# Designing a minibinder against a MarR-type protein from Bacilli

The target is an HTH marR-type domain-containing protein from Bacilli, and the sequence used may be just one domain of it. MarR-family proteins are typically transcriptional regulators that bind DNA.

Target sequence: MTIENIRQFNRYYTRILGVFDKRVFNLDYSMIDMRILGEIARNKGTTANQLAKFMRMDRSYLSRIVNKLEKAGYILRENDPNDKRIFRLFLTDEGEALNRYIEEQSNKQILELLHSLETKEITQLETAMNTIETILGQVVPKEMEEN

Starting binder, 67 residues: SIQNELVDALYTQVKVLQKAMKRMGNHEFDGDIEEALRKLRKAKNGTSKDVEEAGQAVYIVIIKIFN

Predicted starting complex, target first:
Amino acid sequence: MTIENIRQFNRYYTRILGVFDKRVFNLDYSMIDMRILGEIARNKGTTANQLAKFMRMDRSYLSRIVNKLEKAGYILRENDPNDKRIFRLFLTDEGEALNRYIEEQSNKQILELLHSLETKEITQLETAMNTIETILGQVVPKEMEEN
Amino acid sequence: SIQNELVDALYTQVKVLQKAMKRMGNHEFDGDIEEALRKLRKAKNGTSKDVEEAGQAVYIVIIKIFN
């Protein structure tokens, strides 16, 4: 529960600050690529337009990441069965495996951090994260709609 | 105020993370942590721009520690 709460907070916090616009932040490209892979894993069948809006990212920049991940064999596109103009994004088997590996590494890092803290300090951290989410959640949704 | 409540929560979060990193013997992110704490102190009773800058500094701490 605590590990998942920290991961959910990290995903939410980084999304709402618009930190994926590289003009504002000097981010490592592989980190952004891994984050987009994970968002598709959590929102199978999303479109690039929906994902860019959700991530508060430039549409063209997101498209370049999706194209890179597709070329690498981690993502595939499928036409919507009801509207052939819509392309929906899914992970390949290799993409799913990579995503699981990334999540395992993230969980290990969080677990090591939690092991260094006393119960009181973990409670302080959770309370702080909940407060931040509550305040910021008044203006930004926590989940992608229409998934 | 809601703004100061947010700043206080962010400050608590970074202080707990700082404590964890110290206990793990990891000094890799000391500079990022101190920068975030400085900006959060400035953001307390500060402008919305001060809060925005502090939030960006906290983001750097979060992505480096949890990456």

The site is a largely nonpolar surface formed from both ends of the target chain. In the starting model, binder helix 1 lies along the target's C-terminal helical region, from E112 to L136. Binder helix 3 meets the N-terminal helix around Y13, the following loop with V19, F25 and L27, and nearby M31.

Structures and binding changes here are computed, not measured, and each outcome reflects how a structure prediction model rates the interface. Each design adds substitutions to the reference, meaning the best binder so far, and is compared with it.

## 1. M24->I and F66->L

In binder helix 1, M24 rests against target E112 and S116. In helix 3, F66 sits among target I6, N10, I110 and L113. Substituting both is predicted to weaken binding greatly, and the model cannot place the binder reliably. Leucine may underfill the space around the aromatic ring, or branched isoleucine may fit worse than flexible methionine, but the two effects cannot be separated.

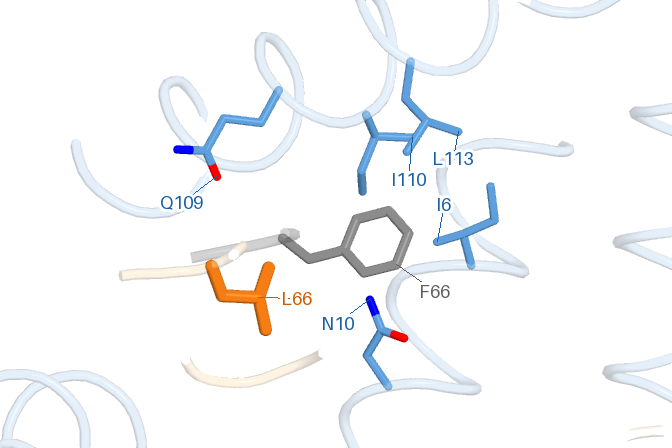
F66->L, overlaid on the reference pose near target I6, N10, I110 and L113, with the old side chain gray, the new one orange and target residues blue. In every panel, a dashed line is a polar contact in that particular model; some don't hold up in repeat predictions, and the text doesn't count them.

## 2. Y59->R

Binder Y59, in helix 3, lays its ring against target T14, V19, F25 and L27. With arginine here, the design is a far poorer predicted binder. No dependable pose emerges, plausibly because a long, positively charged side chain is costly to bury in this mostly nonpolar patch.

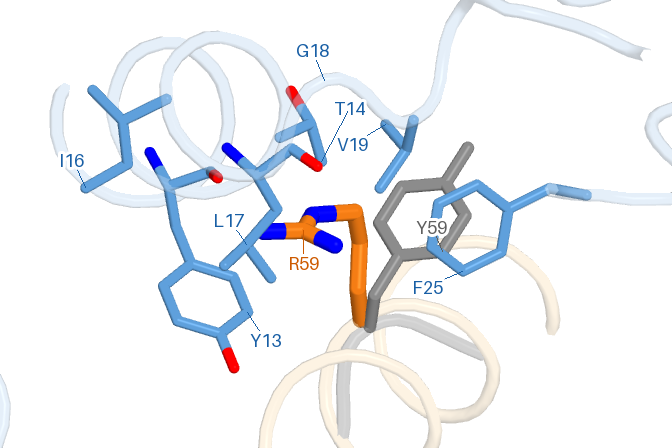
Y59->R, overlaid on the reference pose near target T14, V19 and F25.

## 3. N67->Q

N67, the binder's C-terminal residue, touches target M31 and makes a backbone hydrogen bond to target Q109. Lengthening it to glutamine leaves predicted binding about the same. Q67 keeps the M31 contact but lacks the hydrogen bond, which suggests that this bond at the chain's end contributes little. The reference keeps N67.

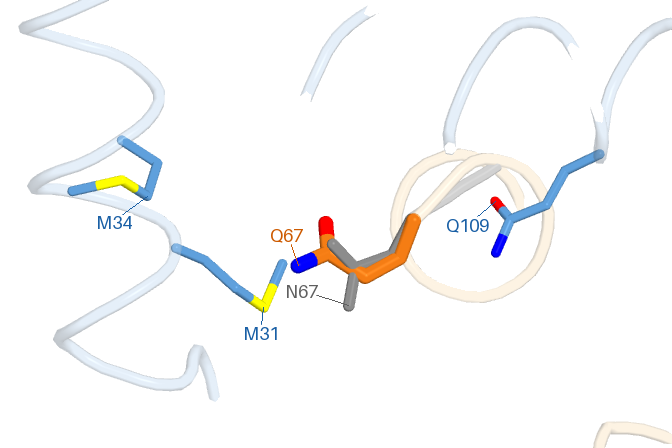
N67->Q beside target M31, M34 and Q109.

## 4. Y59->H

Histidine puts a smaller, more polar ring in place of the tyrosine that contacts target T14, V19, F25 and L27. The design ranks about level with the reference and is not carried forward.

H59 leaves F25 and L27, lies against target Y13, T14, L17 and V19, and hydrogen bonds to the T14 backbone. The new interactions may offset the lost ones. Unlike arginine, histidine is compact and usually neutral, which could explain why it is tolerated.

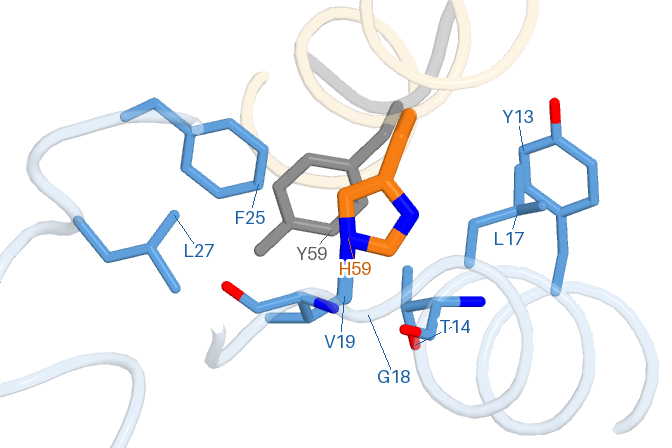
Y59->H among target Y13, T14, L17, V19, F25 and L27.

## 5. L6->A and Y59->R

Binder L6, early in helix 1, nestles against target I132, I135 and L136, while Y59 covers target T14, V19, F25 and L27. This pair of substitutions is predicted to diminish binding sharply and leaves the binder's position uncertain. Alanine would remove most of the nonpolar bulk at position 6, but Y59->R already causes a large drop by itself, so the cost of L6->A remains unknown.

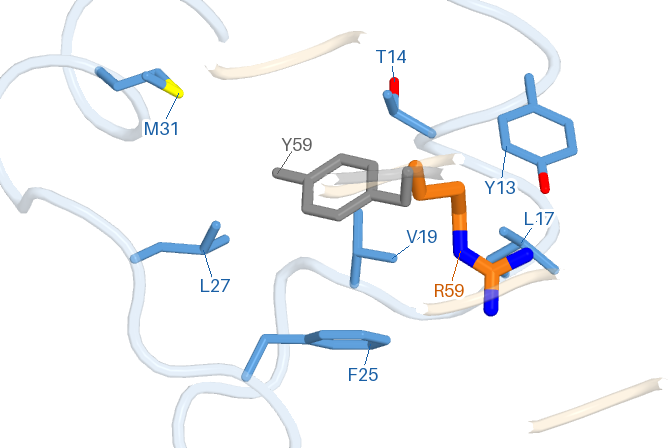
Y59->R, overlaid on the reference pose near target T14, V19, F25 and L27.

## 6. A20->I

The methyl group of binder A20, in helix 1, meets target L113 and L117. Isoleucine at this position ranks far worse, with no trustworthy model of the complex. Although it matches the leucines chemically, the helices probably approach too closely here to admit a larger, branched side chain.

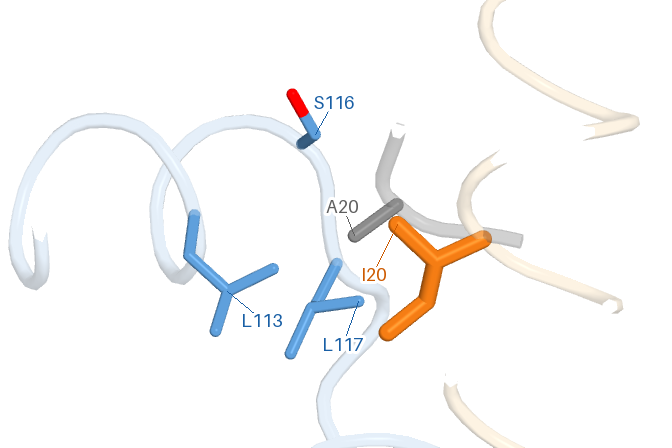
A20->I beside target L113, S116 and L117.

## 7. L17->K

Binder L17, roughly a helical turn before A20, makes a nonpolar contact with target L113. Lysine is predicted to weaken binding substantially, and the model settles on no convincing arrangement. A charge facing leucine would have no partner to compensate for its burial, and it might also disturb the packing of the binder's own helices.

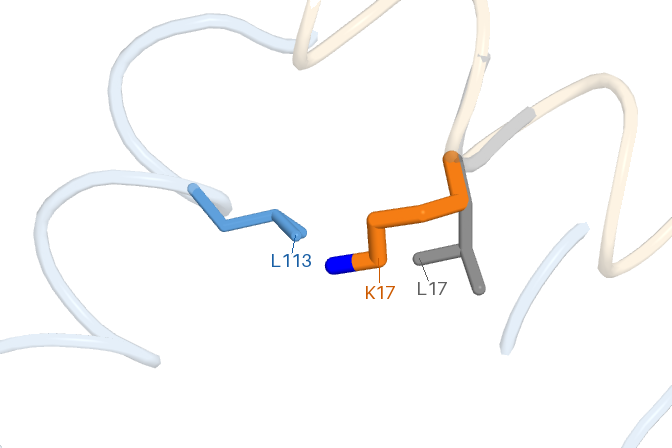
L17->K, overlaid on the reference pose next to target L113.

## 8. I65->R

Near the end of helix 3, binder I65 only grazes target Q109 and L113. The arginine variant is a much poorer predicted binder and has no reliable pose. Such light contacts do not explain the drop. Isoleucine may support the binder's fold, or there may be no room for a long, charged side chain.

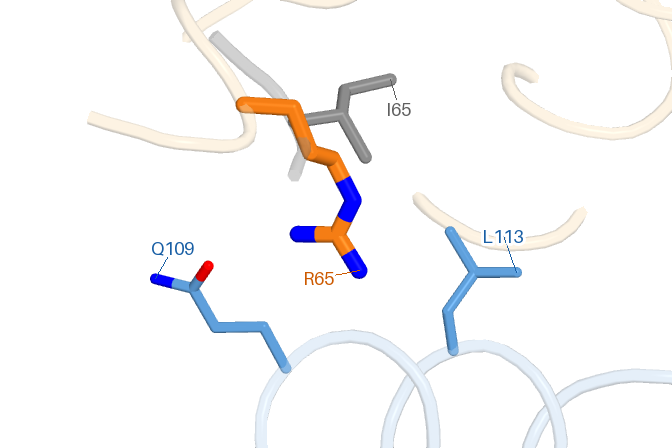
I65->R, overlaid on the reference pose near target Q109 and L113.

## 9. L6->P

Proline replaces the binder leucine that contacts target I132, I135 and L136. Predicted binding weakens greatly, and the binder can no longer be docked with confidence. Proline lacks both leucine's reach and the backbone NH that a helix uses for hydrogen bonding, so it probably removes packing and distorts helix 1 at once.

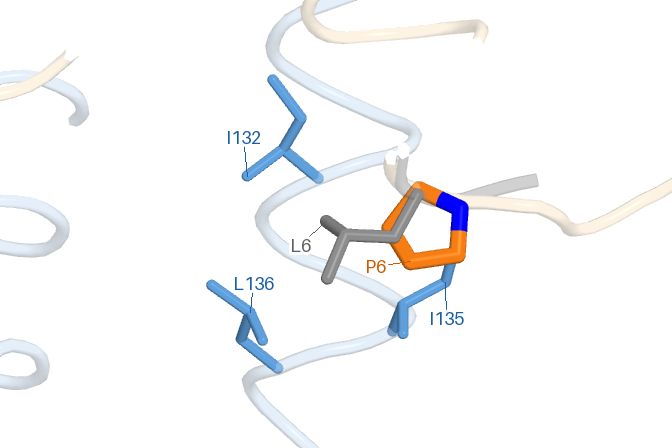
L6->P, overlaid on the reference pose near target I132, I135 and L136.

## 10. A20->L

This design puts leucine where binder A20 faces target L113 and L117. It ranks far below the reference, again without a credible pose. Leucine suits a helix better than isoleucine does, so the similar result for both points to size as the likely problem.

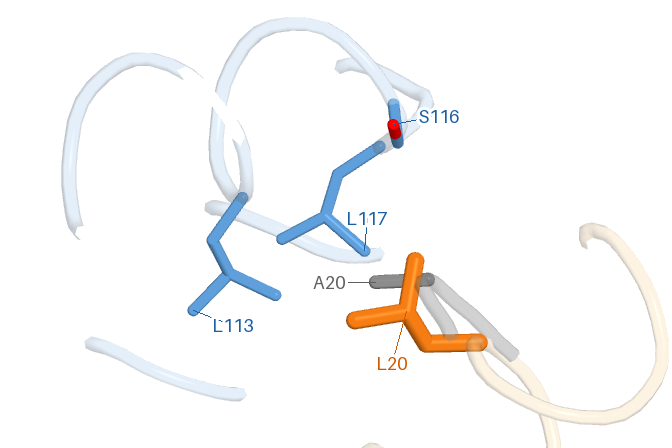
A20->L beside target L113, S116 and L117.

## 11. E5->A and L6->E

Binder E5 just brushes target T131 and I135, while its neighbor L6 sits against I132, I135 and L136. Together, the substitutions are predicted to diminish binding severely, leaving no well-defined complex. They effectively move a negative charge from the rim into a hydrophobic cluster. That makes L6->E the likelier cause, though neither is tested alone.

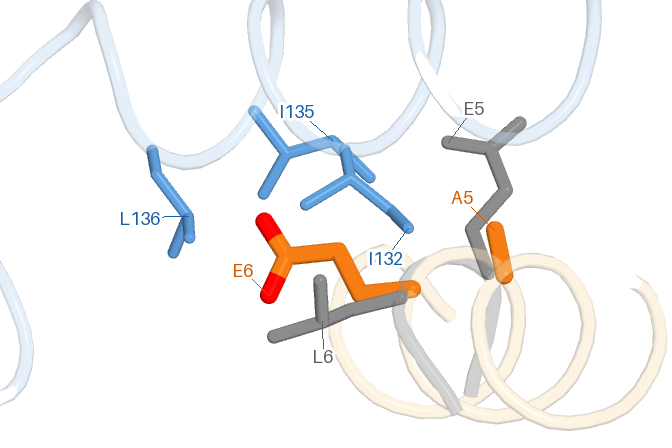
L6->E and E5->A, overlaid on the reference pose near target I132, I135 and L136.

## 12. Q13->F

Midway along helix 1, the polar binder residue Q13 lies against target F9, L125 and M129. Phenylalanine is predicted to strengthen binding, and this design becomes the reference.

Binder F13 has the same partners as the glutamine. Nearby, binder T12 picks up target Q124, and binder V16 loses touch with target E121. The gain probably comes from better-matched chemistry: an aromatic ring can fill this hydrophobic pocket without burying an amide that needs hydrogen bonds.

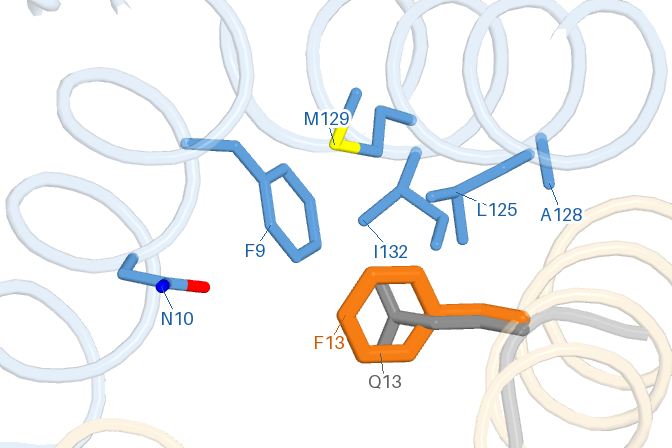
Q13->F among target F9, L125, M129 and I132.

## 13. R23->N and Y59->S

In helix 1, binder R23 leans on target S116, hydrogen bonds to its backbone and forms a salt bridge with target E121. In helix 3, Y59 covers target T14, V19, F25 and L27. Shortening both yields a better predicted binder, and the pair joins F13 in the new reference.

N23 keeps the hydrogen bond to the S116 backbone but gives up the salt bridge. Target E121 pairs with binder K19 and regains contact with binder V16. Binder A20 adds a backbone hydrogen bond to target S116, while binder T12 loses target Q124. S59 sits against target Y13, T14 and V19.

Smaller side chains may let the helices seat more snugly, although neither substitution can be credited individually. Across the variants, position 59 appears to accept uncharged residues of quite different sizes.

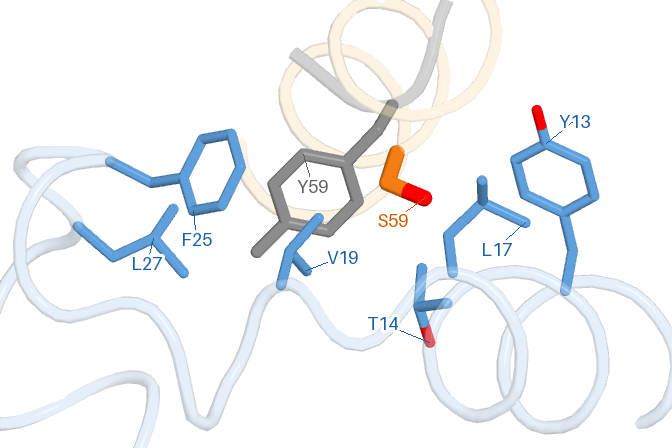
Y59->S among target Y13, T14, V19, F25 and L27.

## 14. I63->L

In the current reference, I63 of binder helix 3 contacts target T14, F20, L27 and M31. Swapping it for its isomer leucine makes little difference to predicted binding, so I63 stays. L63 retains T14, F20 and L27 but loses M31, and elsewhere binder F13 reaches target I132. Equal nonpolar volume seems to serve about as well despite the change in shape.

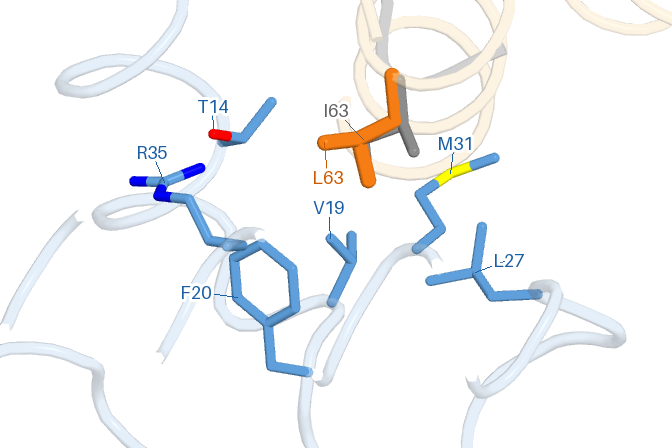
I63->L among target T14, F20, L27 and M31.

## 15. E28->K and G55->M

Binder E28 lies in a loop and has no persistent contact with the target. G55, in helix 3, makes a backbone hydrogen bond to target Y13. With both substitutions, the design ranks about the same, and neither is kept.

K28 likewise finds no lasting partner. M55 preserves the hydrogen bond and extends to target Y13, L17 and L136. Target V19 gains contact with binder I63 and loses it with binder Q56. There appears to be room for methionine, but the added packing brings no net predicted benefit in this pairing.

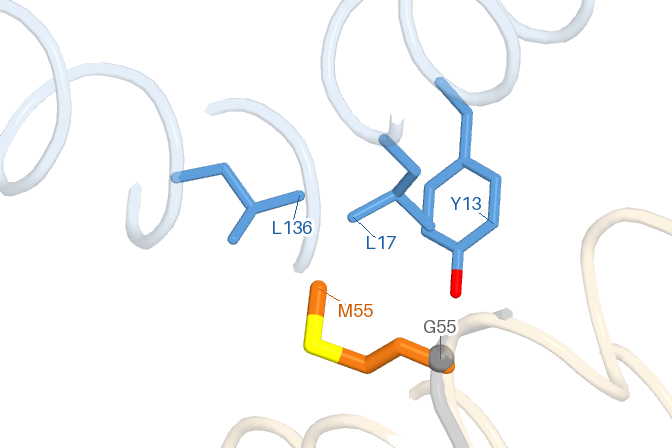
G55->M beside target Y13, L17 and L136.

## 16. I63->V

Valine trims one carbon from the binder isoleucine that touches target T14, F20, L27 and M31. The substitution is predicted to weaken binding and is not adopted.

V63 keeps M31 but trades its other partners for target V19 and D21. Binder S59 gains target L17, while binder Q56 loses target V19 and binder I60 loses target L27. Since leucine is tolerated, valine is probably too small to fill the pocket, letting helix 3 shift against the target's loop.

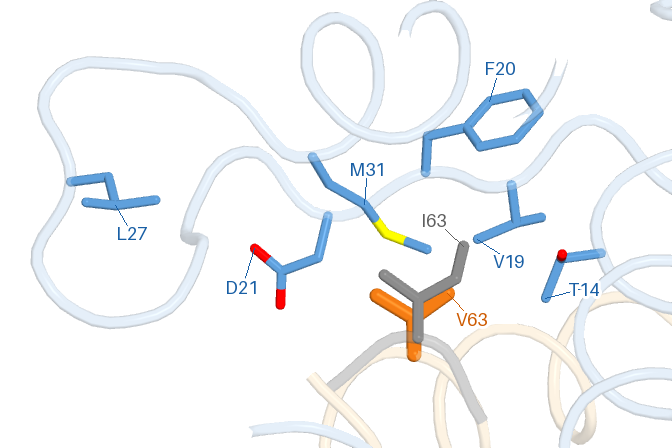
I63->V among target V19, F20, D21, L27 and M31.

## The resulting binder

Design 13 is the best overall. It carries Q13->F, R23->N and Y59->S, ranks far better than the starting binder, and has a confidently predicted interface.

Final sequence: SIQNELVDALYTFVKVLQKAMKNMGNHEFDGDIEEALRKLRKAKNGTSKDVEEAGQAVSIVIIKIFN

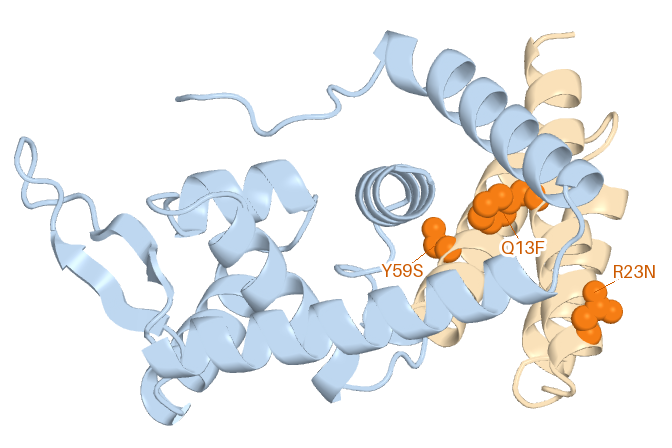
The final complex, with the target pale blue, the binder pale orange and the side chains that differ from the start as orange spheres.

## What this target wants from a binder

The predictions favor two helices with nonpolar side chains sized to their pockets. On binder helix 1, they favor phenylalanine over glutamine at position 13, facing target F9, L125 and M129, and small alanine at position 20, against target L113 and L117. Leucine remains the supported choice at position 17 and at position 6, which meets target I132, I135 and L136. At the polar edge, the best model pairs binder K19 with target E121 and binder N23 with the target's S116 backbone.

On binder helix 3, position 63 prefers the bulk of isoleucine or leucine against target F20 and L27. Position 59 accepts tyrosine or histidine, and serine is favored in combination with N23. I65 is worth keeping despite its light contact, as are F66 and M24, although those two are only tested together. Positions 28, 55 and 67 tolerate the substitutions tried, without predicted gain.

The predictions argue against enlarging position 20, shrinking position 63, putting proline at position 6, or introducing lysine at 17 or arginine at 59 or 65. A negative charge at position 6 is probably unfavorable too.